Scientist: The target is glutathione peroxidase, with this sequence: MSSATSFYDLKPADKSGESFDFSTLKGKVVLIVNVASKCGFTPQYKGLEELNKKYGDKGLAILGFPCNQFGHQEPGTQEEISSFCQLNYGVTFPVLKKIDVNGDNADPVYKFLKDQKAGLLGFRGIKWNFEKFLIDSDGKVVGRWASTTSPASLSSEIEKYLSKAGNKL

The starting design is a 66-residue minibinder: SERRIREAEEGLAEFEVDADPLTKYYINRLRRAIRRGDRRAIRKYVRRLAELRPPWRDFLAAIARV

The two are predicted to dock like this:
């Protein structure tokens, strides 16, 4: 309906249920990943935290959205999910409220992301855990990668958009 | 095209993580059918995988068009 929706209008819930206002991300490059605790790709949390440590002070924000829609691999409560990420992988970037990413009840963040960028073979749906979206400093969705793309392999694309935003690397 | 074949294989690799042996069997049969361009076999294995894993149906339909 409204064509005025922008990335910065989005306000998903954090792990406590409080609004996380995406307008606070203006000027940052943002990496969004749907995550799970019991997936063969779960070790990618380590690579995500390495990106966070390397670029977090240089304008990168990483956000994780737990999702139980793929193989029921995120069954835990918000508290269990938060404890898992912190204890097992030392995650310090925000891991937000568990959501749906597909279907009628998909979170508005993922409805927006999927509308802005198609994936493999032009498919817009999320296929599995640990798919990645990159948003530039102007709120434009500029990249999307499947689960098989490692976090480390995104470094050059992240640096490209950080530099375009005026960040010193 | 080679790009579409590569993207199909990447999507199948994504599905293969944590898959049971029967599902992996049909994924591998589908991979071989795609590589040899066997449209009949592609349709067969797409249908079988869609029956085994209904949530994959829409992406599998895109593979059938490769």
């Amino acid at each position: 309906m409204s064509s005025a929706t922008s990335f910065y209008d989005l306000k998903p819930a954090d792990k406590s249920g409080e609004s996380f206002d995406f307008s606070t991300l203006k000027g940052k490059v943002v990496l969004i990943v749907n995550v799970a605790s019991k997936c063969g790709f779960t070790p990618q949390y380590k690579g995500l935290e390495e990106l966070n440590k390397k670029y977090g002070d240089k304008g990168l924000a990483i956000l994780g959205f737990p999702c139980n829609q793929f193989g029921h691999q995120e069954p835990g409560t918000q508290e269990e999910i938060s404890s898992f990420c912190q204890l097992n992988y030392g995650v310090t970037f925000p891991v937000l409220k568990k959501i749906d990413v597909n279907g009628d009840n998909a979170d508005p963040v993922y409805k927006f992301l999927k509308d802005q960028k198609a994936g493999l073979l032009g498919f817009r749906g999320i296929k599995w855990n640990f798919e990645k979206f990159l948003i530039d400093s102007d709120g434009k969705v500029v990249g999307r990668w499947a689960s098989t793309t490692s976090p480390a392999s995104l470094s050059s694309e992240i640096e490209k958009y950080l530099s375009k935003a005026g960040n010193k690397l | 095209s080679e790009r579409r074949i590569r993207e199909a294989e990447e999507g199948l690799a994504e599905f293969e993580v944590d898959a049971d042996p029967l599902t992996k069997y049909y994924i591998n049969r589908l991979r071989r059918a795609i590589r040899r361009g066997d449209r009949r076999a592609i349709r067969k294995y797409v249908r079988r995988l869609a029956e085994l894993r209904p949530p994959w149906r829409d992406f599998l339909a895109a593979i059938a068009r490769v």

What does the site look like?

Colleague: Every structure and outcome here is computed, not measured. The site is mostly loops. The target's L120, L121 and F123 form a hydrophobic patch near its K127 and W128, and binder helices 1 and 4 lie against it. Helix 1 also meets the target's A146, S147 and T148, while the loop after that helix reaches the target's G40, F41 and Q73.

Scientist: Binder F15 rests against target K127, and binder I63 grazes target L121. What do F15Y and I63V together do to complex formation?

Colleague: It is predicted to be favoured, so this candidate becomes the running best. Both new residues keep the old contacts, while binder E14 stops packing against target K127. That doesn't explain the gain, and neither replacement can be credited alone.

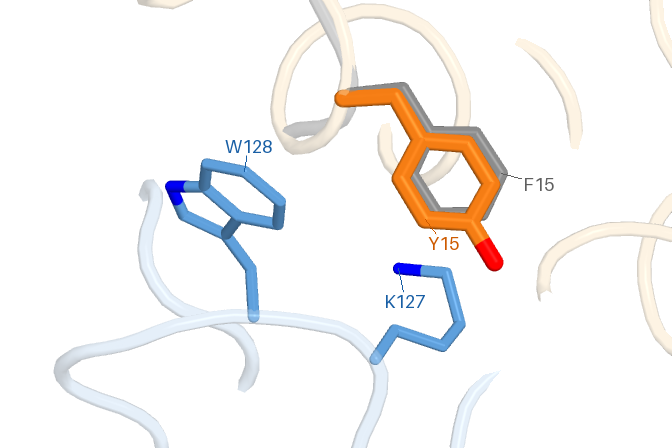
F15Y beside target K127 and W128, with the old side chain gray, the new one orange and target residues blue. Here and below, any dashes link polar atoms that lie close in one sampled model; the text counts only contacts that most of the models share.

Scientist: In binder helix 1, R4 lies against target L121, and G11 skims target L120 and K127. In the following loop, D18 hydrogen-bonds to the target's Q73 and G40 backbone. How should R4M, G11D and D18K together compare with the running best?

Colleague: Binding is likely much impaired, and no reliable bound arrangement emerges. Lysine probably cannot replace aspartate as a hydrogen-bond acceptor, and a side chain at 11 may crowd the interface, but the effects can't be separated.

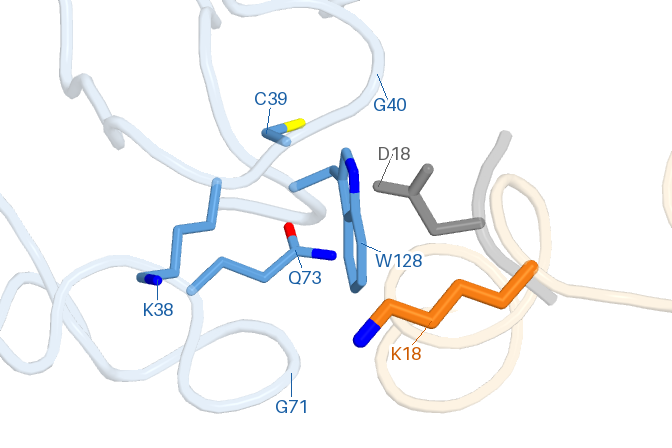
D18K with target K38, C39, G40, Q73 and W128.

Scientist: Would I regret ordering E7D, D18Y and F59Y together? Binder E7 touches target L120 and L121, hydrogen-bonding to the latter's backbone. Binder D18 holds target G40 and Q73, and F59, in binder helix 4, sits against target L120, L121, F123 and K127.

Colleague: Probably; predicted binding gets far worse, and the binder can't be placed with confidence. A bulky ring in place of D18's small carboxylate is a plausible cause, though this candidate doesn't isolate it.

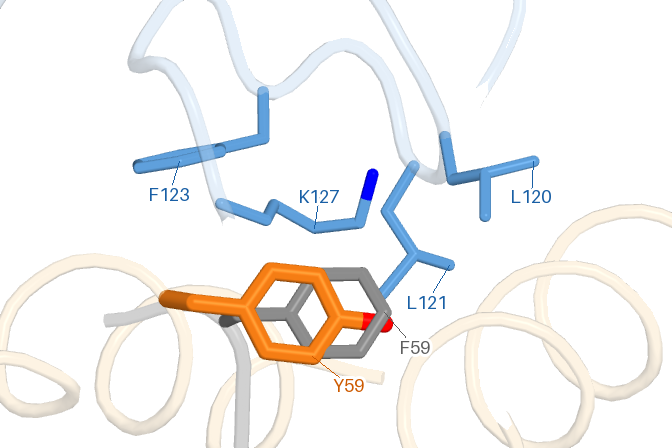
F59Y among target L120, L121, F123 and K127.

Scientist: E10, in binder helix 1, lies against target L120 and A146 and hydrogen-bonds to target T148. What is the expected affinity change for E10G?

Colleague: A large predicted decrease, with no dependable pose. Glycine removes the side chain that makes those contacts, and its flexibility may also weaken the helix.

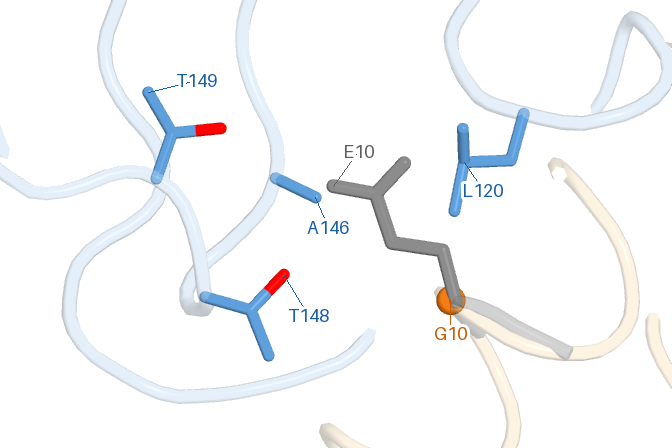
E10G near target L120, A146, T148 and T149.

Scientist: P55, in binder helix 4, has no consistent contact with the target. Would P55M hurt how the binder sticks?

Colleague: No, it's predicted to help, and it joins the running best. M55 brushes target Q69, and binder E14 regains its packing against target K127. Methionine may help by reaching toward the target or by relieving proline's backbone constraint.

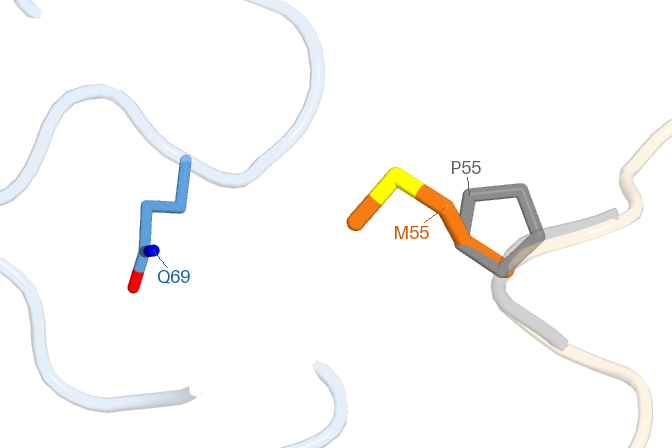
P55M beside target Q69.

Scientist: Y15, in binder helix 1, leans on target K127. Does Y15H sacrifice binding strength?

Colleague: Yes, a great deal of predicted strength. H15 still meets that lysine, but binder F59 loses target L120. The smaller, more polar ring may support the surrounding packing less well than tyrosine or phenylalanine.

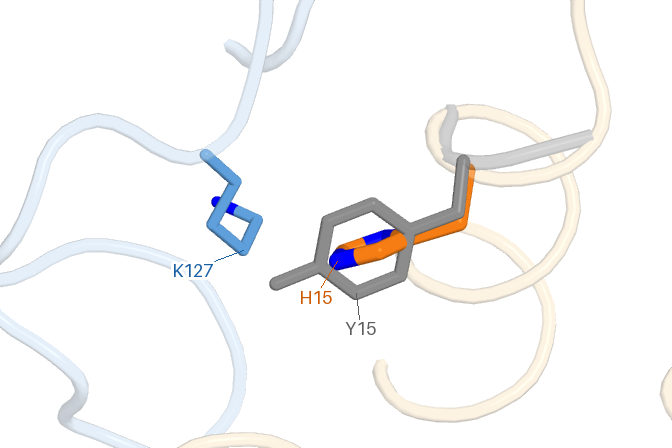
Y15H beside target K127.

Scientist: Take I5V, E10M and L22R. Binder I5 and L22, in helices 1 and 2, make no lasting target contact, while E10 meets target L120, A146 and T148. What happens to complex formation?

Colleague: It is predicted to be disfavoured. M10 keeps target L120 but loses A146 and the T148 hydrogen bond. Methionine seems to mimic glutamate's nonpolar stem but not its polar tip, though the other replacements may contribute.

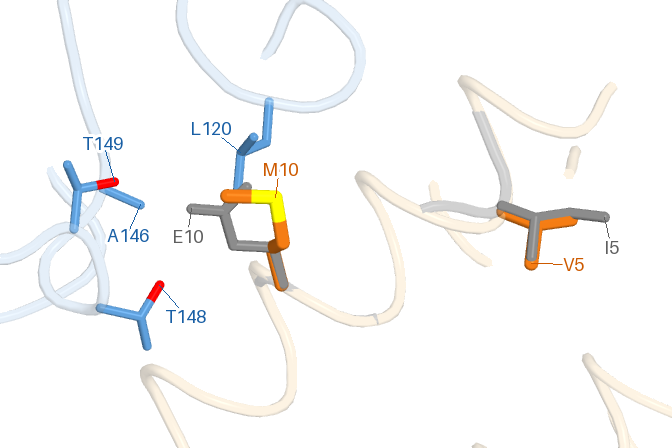
E10M and I5V, with target L120, A146, T148 and T149.

Scientist: And E10S with A13L, relative to the running best? Binder E10 has those same contacts, and A13, a turn along the helix, just reaches target T148.

Colleague: Predicted binding is impaired. S10 hydrogen-bonds to target T148 but gives up L120 and A146, and binder L13 still only grazes that threonine. This suggests the hydrogen bond alone is insufficient, although the leucine could share the blame.

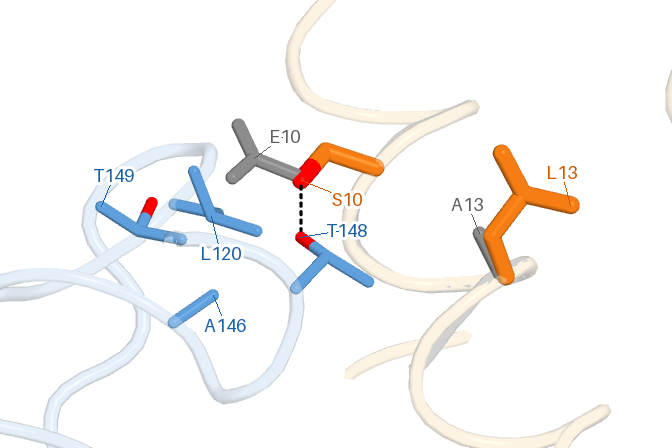
E10S and A13L near target L120, A146, T148 and T149.

Scientist: Is E10W with Y15R an order I'd regret? It changes the binder's glutamate at target L120, A146 and T148, and its tyrosine at target K127.

Colleague: Probably; modelled binding gets far worse, with no trustworthy placement. Tryptophan may be too bulky, and arginine would bring positive charge beside the target's lysine. Either or both could be responsible.

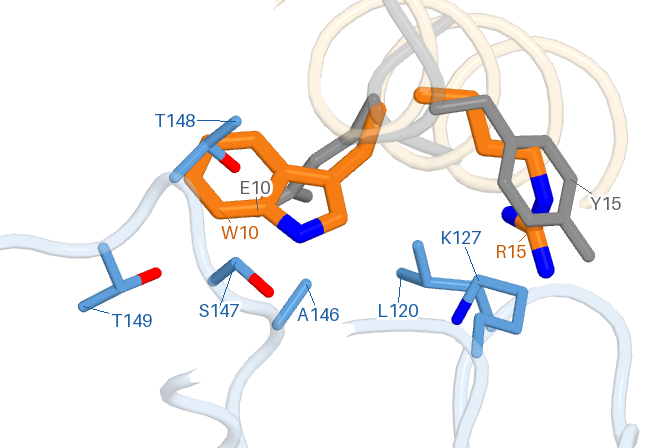
E10W and Y15R laid onto the earlier design's pose, with target L120, K127, A146 and T148.

Scientist: What affinity change is expected from D18Q with R29Q? Binder D18 bonds to the target's G40 backbone and Q73, while R29, in binder helix 2, has no regular target partner.

Colleague: A large computed decrease. Q18 keeps the bond to target Q73 and touches W128, but the G40 bond goes. Binder V17 also loses target G40 and W128, and binder E10 loses target A146. The longer, neutral glutamine may unseat the loop, though it isn't tested alone.

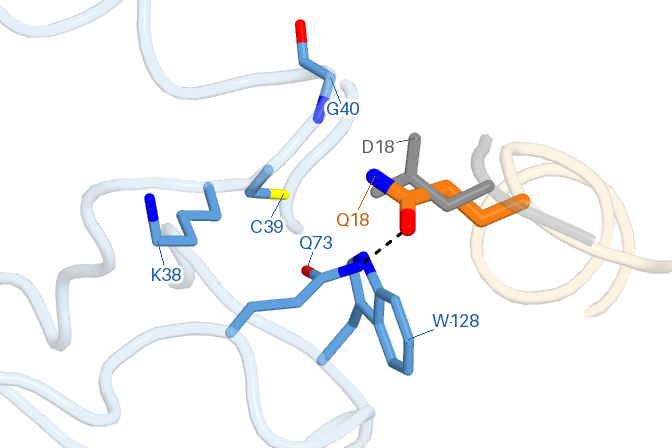
D18Q with target K38, C39, G40, Q73 and W128.

Scientist: Would E7D, E10L and M55Q together hurt? Binder E7 holds target L120 and L121, binder E10 meets target L120, A146 and T148, and binder M55 brushes target Q69.

Colleague: Yes, they're predicted to hurt binding. D7 preserves its contacts, including the backbone hydrogen bond, but L10 retains only target L120, and Q55 has no stable contact. The losses at 10 and 55 look the likelier causes.

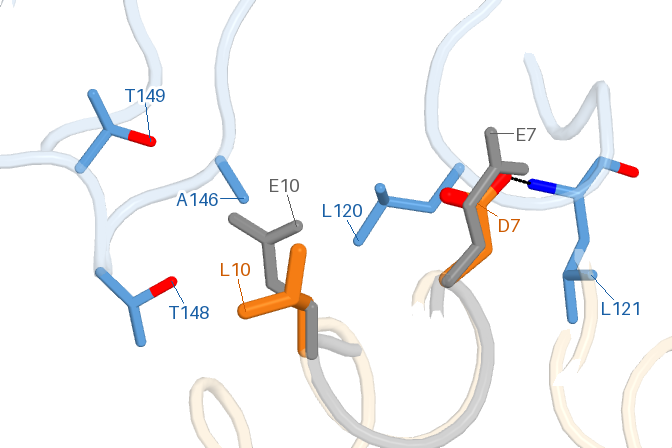
E7D and E10L near target L120, L121, A146 and T148.

Scientist: Binder F59 nestles against target L120, L121, F123 and K127. Does F59G cost binding strength?

Colleague: Yes, the predicted cost is large. G59 manages only a faint contact with target F123. Removing the ring probably leaves the hydrophobic patch poorly covered, and glycine may loosen helix 4.

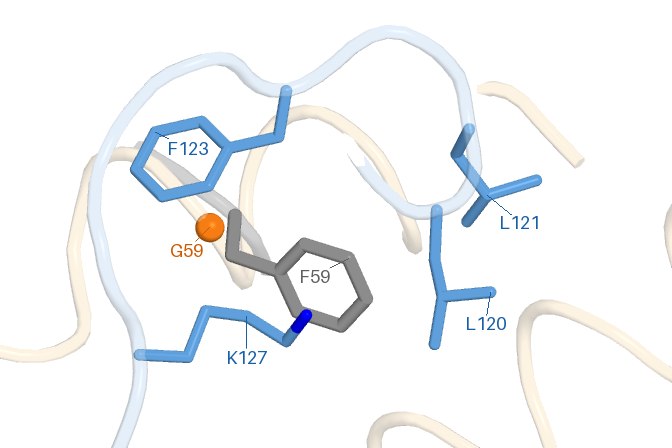
F59G among target L120, L121, F123 and K127.

Scientist: Predict complex formation for E7N, G11F and V17W. Binder E7 engages target L120 and L121, binder G11 skims target L120 and K127, and the binder's loop residue V17 fits against target G40, F41 and W128.

Colleague: It is predicted to be strongly disfavoured, and no convincing complex emerges. Two large aromatics replace small residues close to the target, so crowding is plausible, but no single replacement is established as the cause.

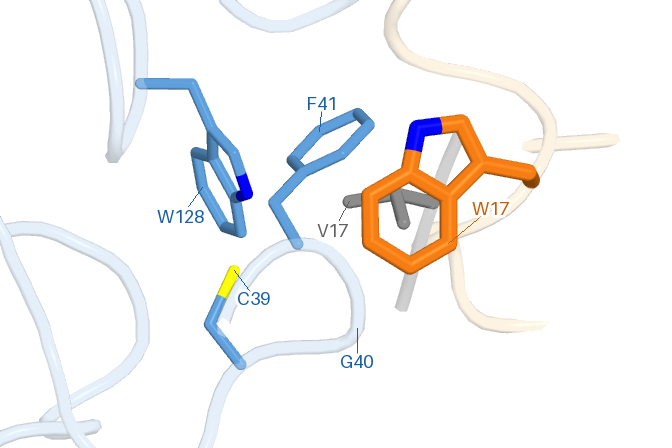
V17W with target C39, G40, F41 and W128.

Scientist: How does F59Y alone compare with the running best? That is the binder's ring against target L120, L121, F123 and K127.

Colleague: Predicted binding is comparable, and the running best keeps F59. Tyrosine makes the same contacts, so the ring seems to matter and the hydroxyl to be tolerated. That points toward D18Y or E7D in the earlier candidate containing F59Y.

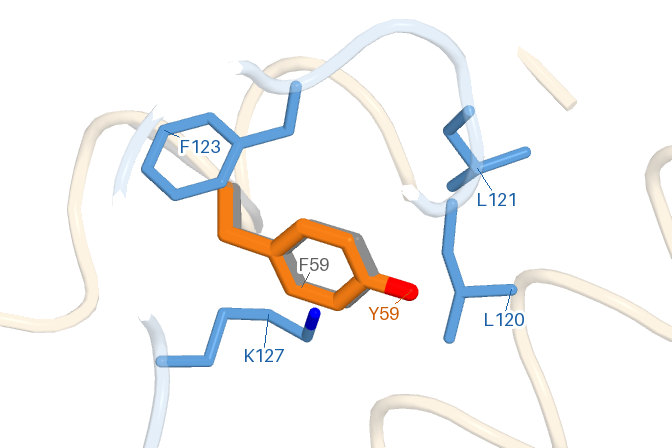
F59Y with target L120, L121, F123 and K127.

Scientist: E14, in binder helix 1, forms a salt bridge with target K127 and hydrogen-bonds to target S147's side chain and backbone. It also touches the target's W128, A146 and like-charged E131. Would I regret E14R?

Colleague: Probably; binding is predicted to be far worse, and the pose becomes uncertain. Arginine might suit target E131, but it would likely repel K127 and disrupt the bonds to S147.

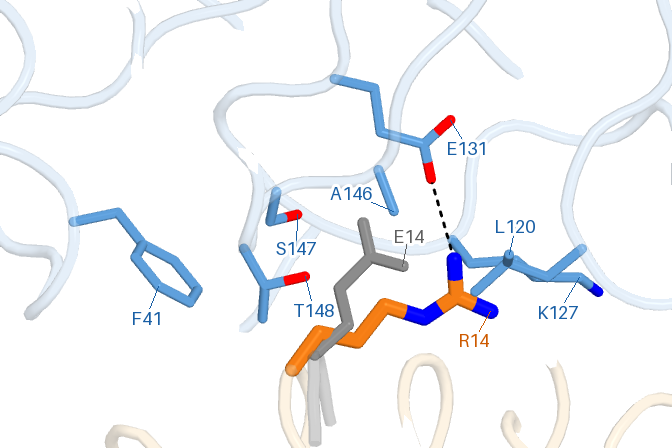
E14R among target K127, E131, A146 and S147.

Scientist: What affinity change is expected for E51R, W56M and A62V? Binder E51 in helix 3 and W56 in helix 4 lack persistent target contacts, while A62 in helix 4 touches target L121.

Colleague: A predicted increase, so all three enter the running best. V62 stays against target L121, and R51 and M56 still have no steady partner there. Binder E14 loses target W128, and binder F59 loses target L120. Valine may cover L121 more fully, but the contacts don't settle which replacement helps.

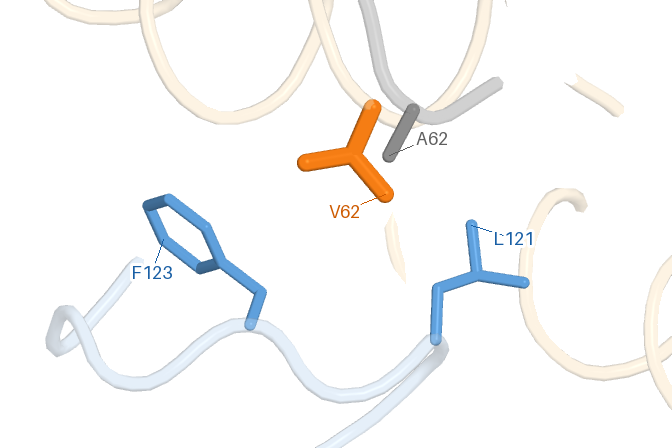
A62V beside target L121 and F123.

Scientist: Binder R29, in helix 2, has no sustained contact with the target. Would R29K hurt?

Colleague: No, it's predicted to have no real effect, and R29 stays. Lysine likewise makes no steady contact and preserves the charge, which probably explains the tolerance.

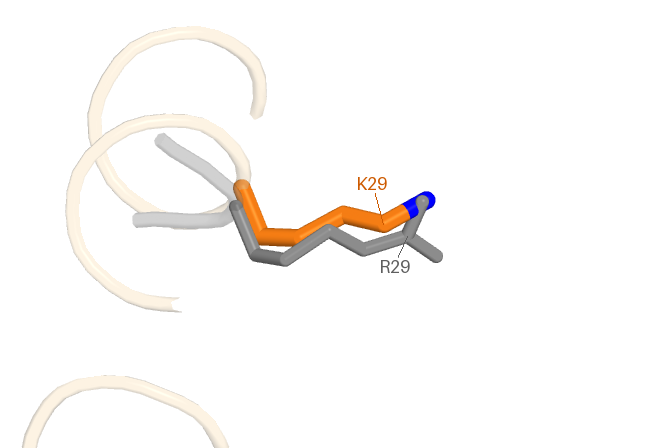
R29K, with no target residue close enough to be drawn.

Scientist: Which design comes out best overall?

Colleague: The one carrying F15Y, E51R, P55M, W56M, A62V and I63V: SERRIREAEEGLAEYEVDADPLTKYYINRLRRAIRRGDRRAIRKYVRRLARLRPMMRDFLAVVARV

It is predicted to bind far better than the start, with a confidently modelled interface. In that complex, binder Y15 lies against target K127 and W128, and binder M55 against target F70 and W128.

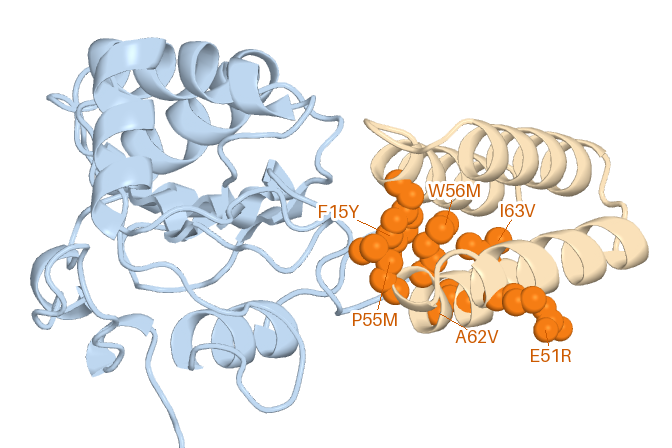
The final complex, with the target pale blue, the binder pale orange and side chains that differ from the start as orange spheres.

Scientist: So what does this target want from a binder?

Colleague: The predictions favour acidic anchors beside hydrophobic packing. Binder E14 pairs with target K127 and S147, and binder E10 combines packing with a hydrogen bond to target T148. A short aspartate at 18 appears to suit target G40 and Q73, though it is only ever replaced alongside other residues.

They also favour phenylalanine or tyrosine at binder 59 over the hydrophobic patch, tyrosine at 15 and methionine at 55. Binder E7 and V62 against target L121, and binder V17 against target F41 and W128, fit too, on less direct evidence. They disfavour glycine at binder 10 or 59, histidine at 15 and charge reversal at 14. Combined replacements also caution against bulky residues at 11, 17 and 18, and against side chains at 10 that supply only the packing or only the hydrogen bond.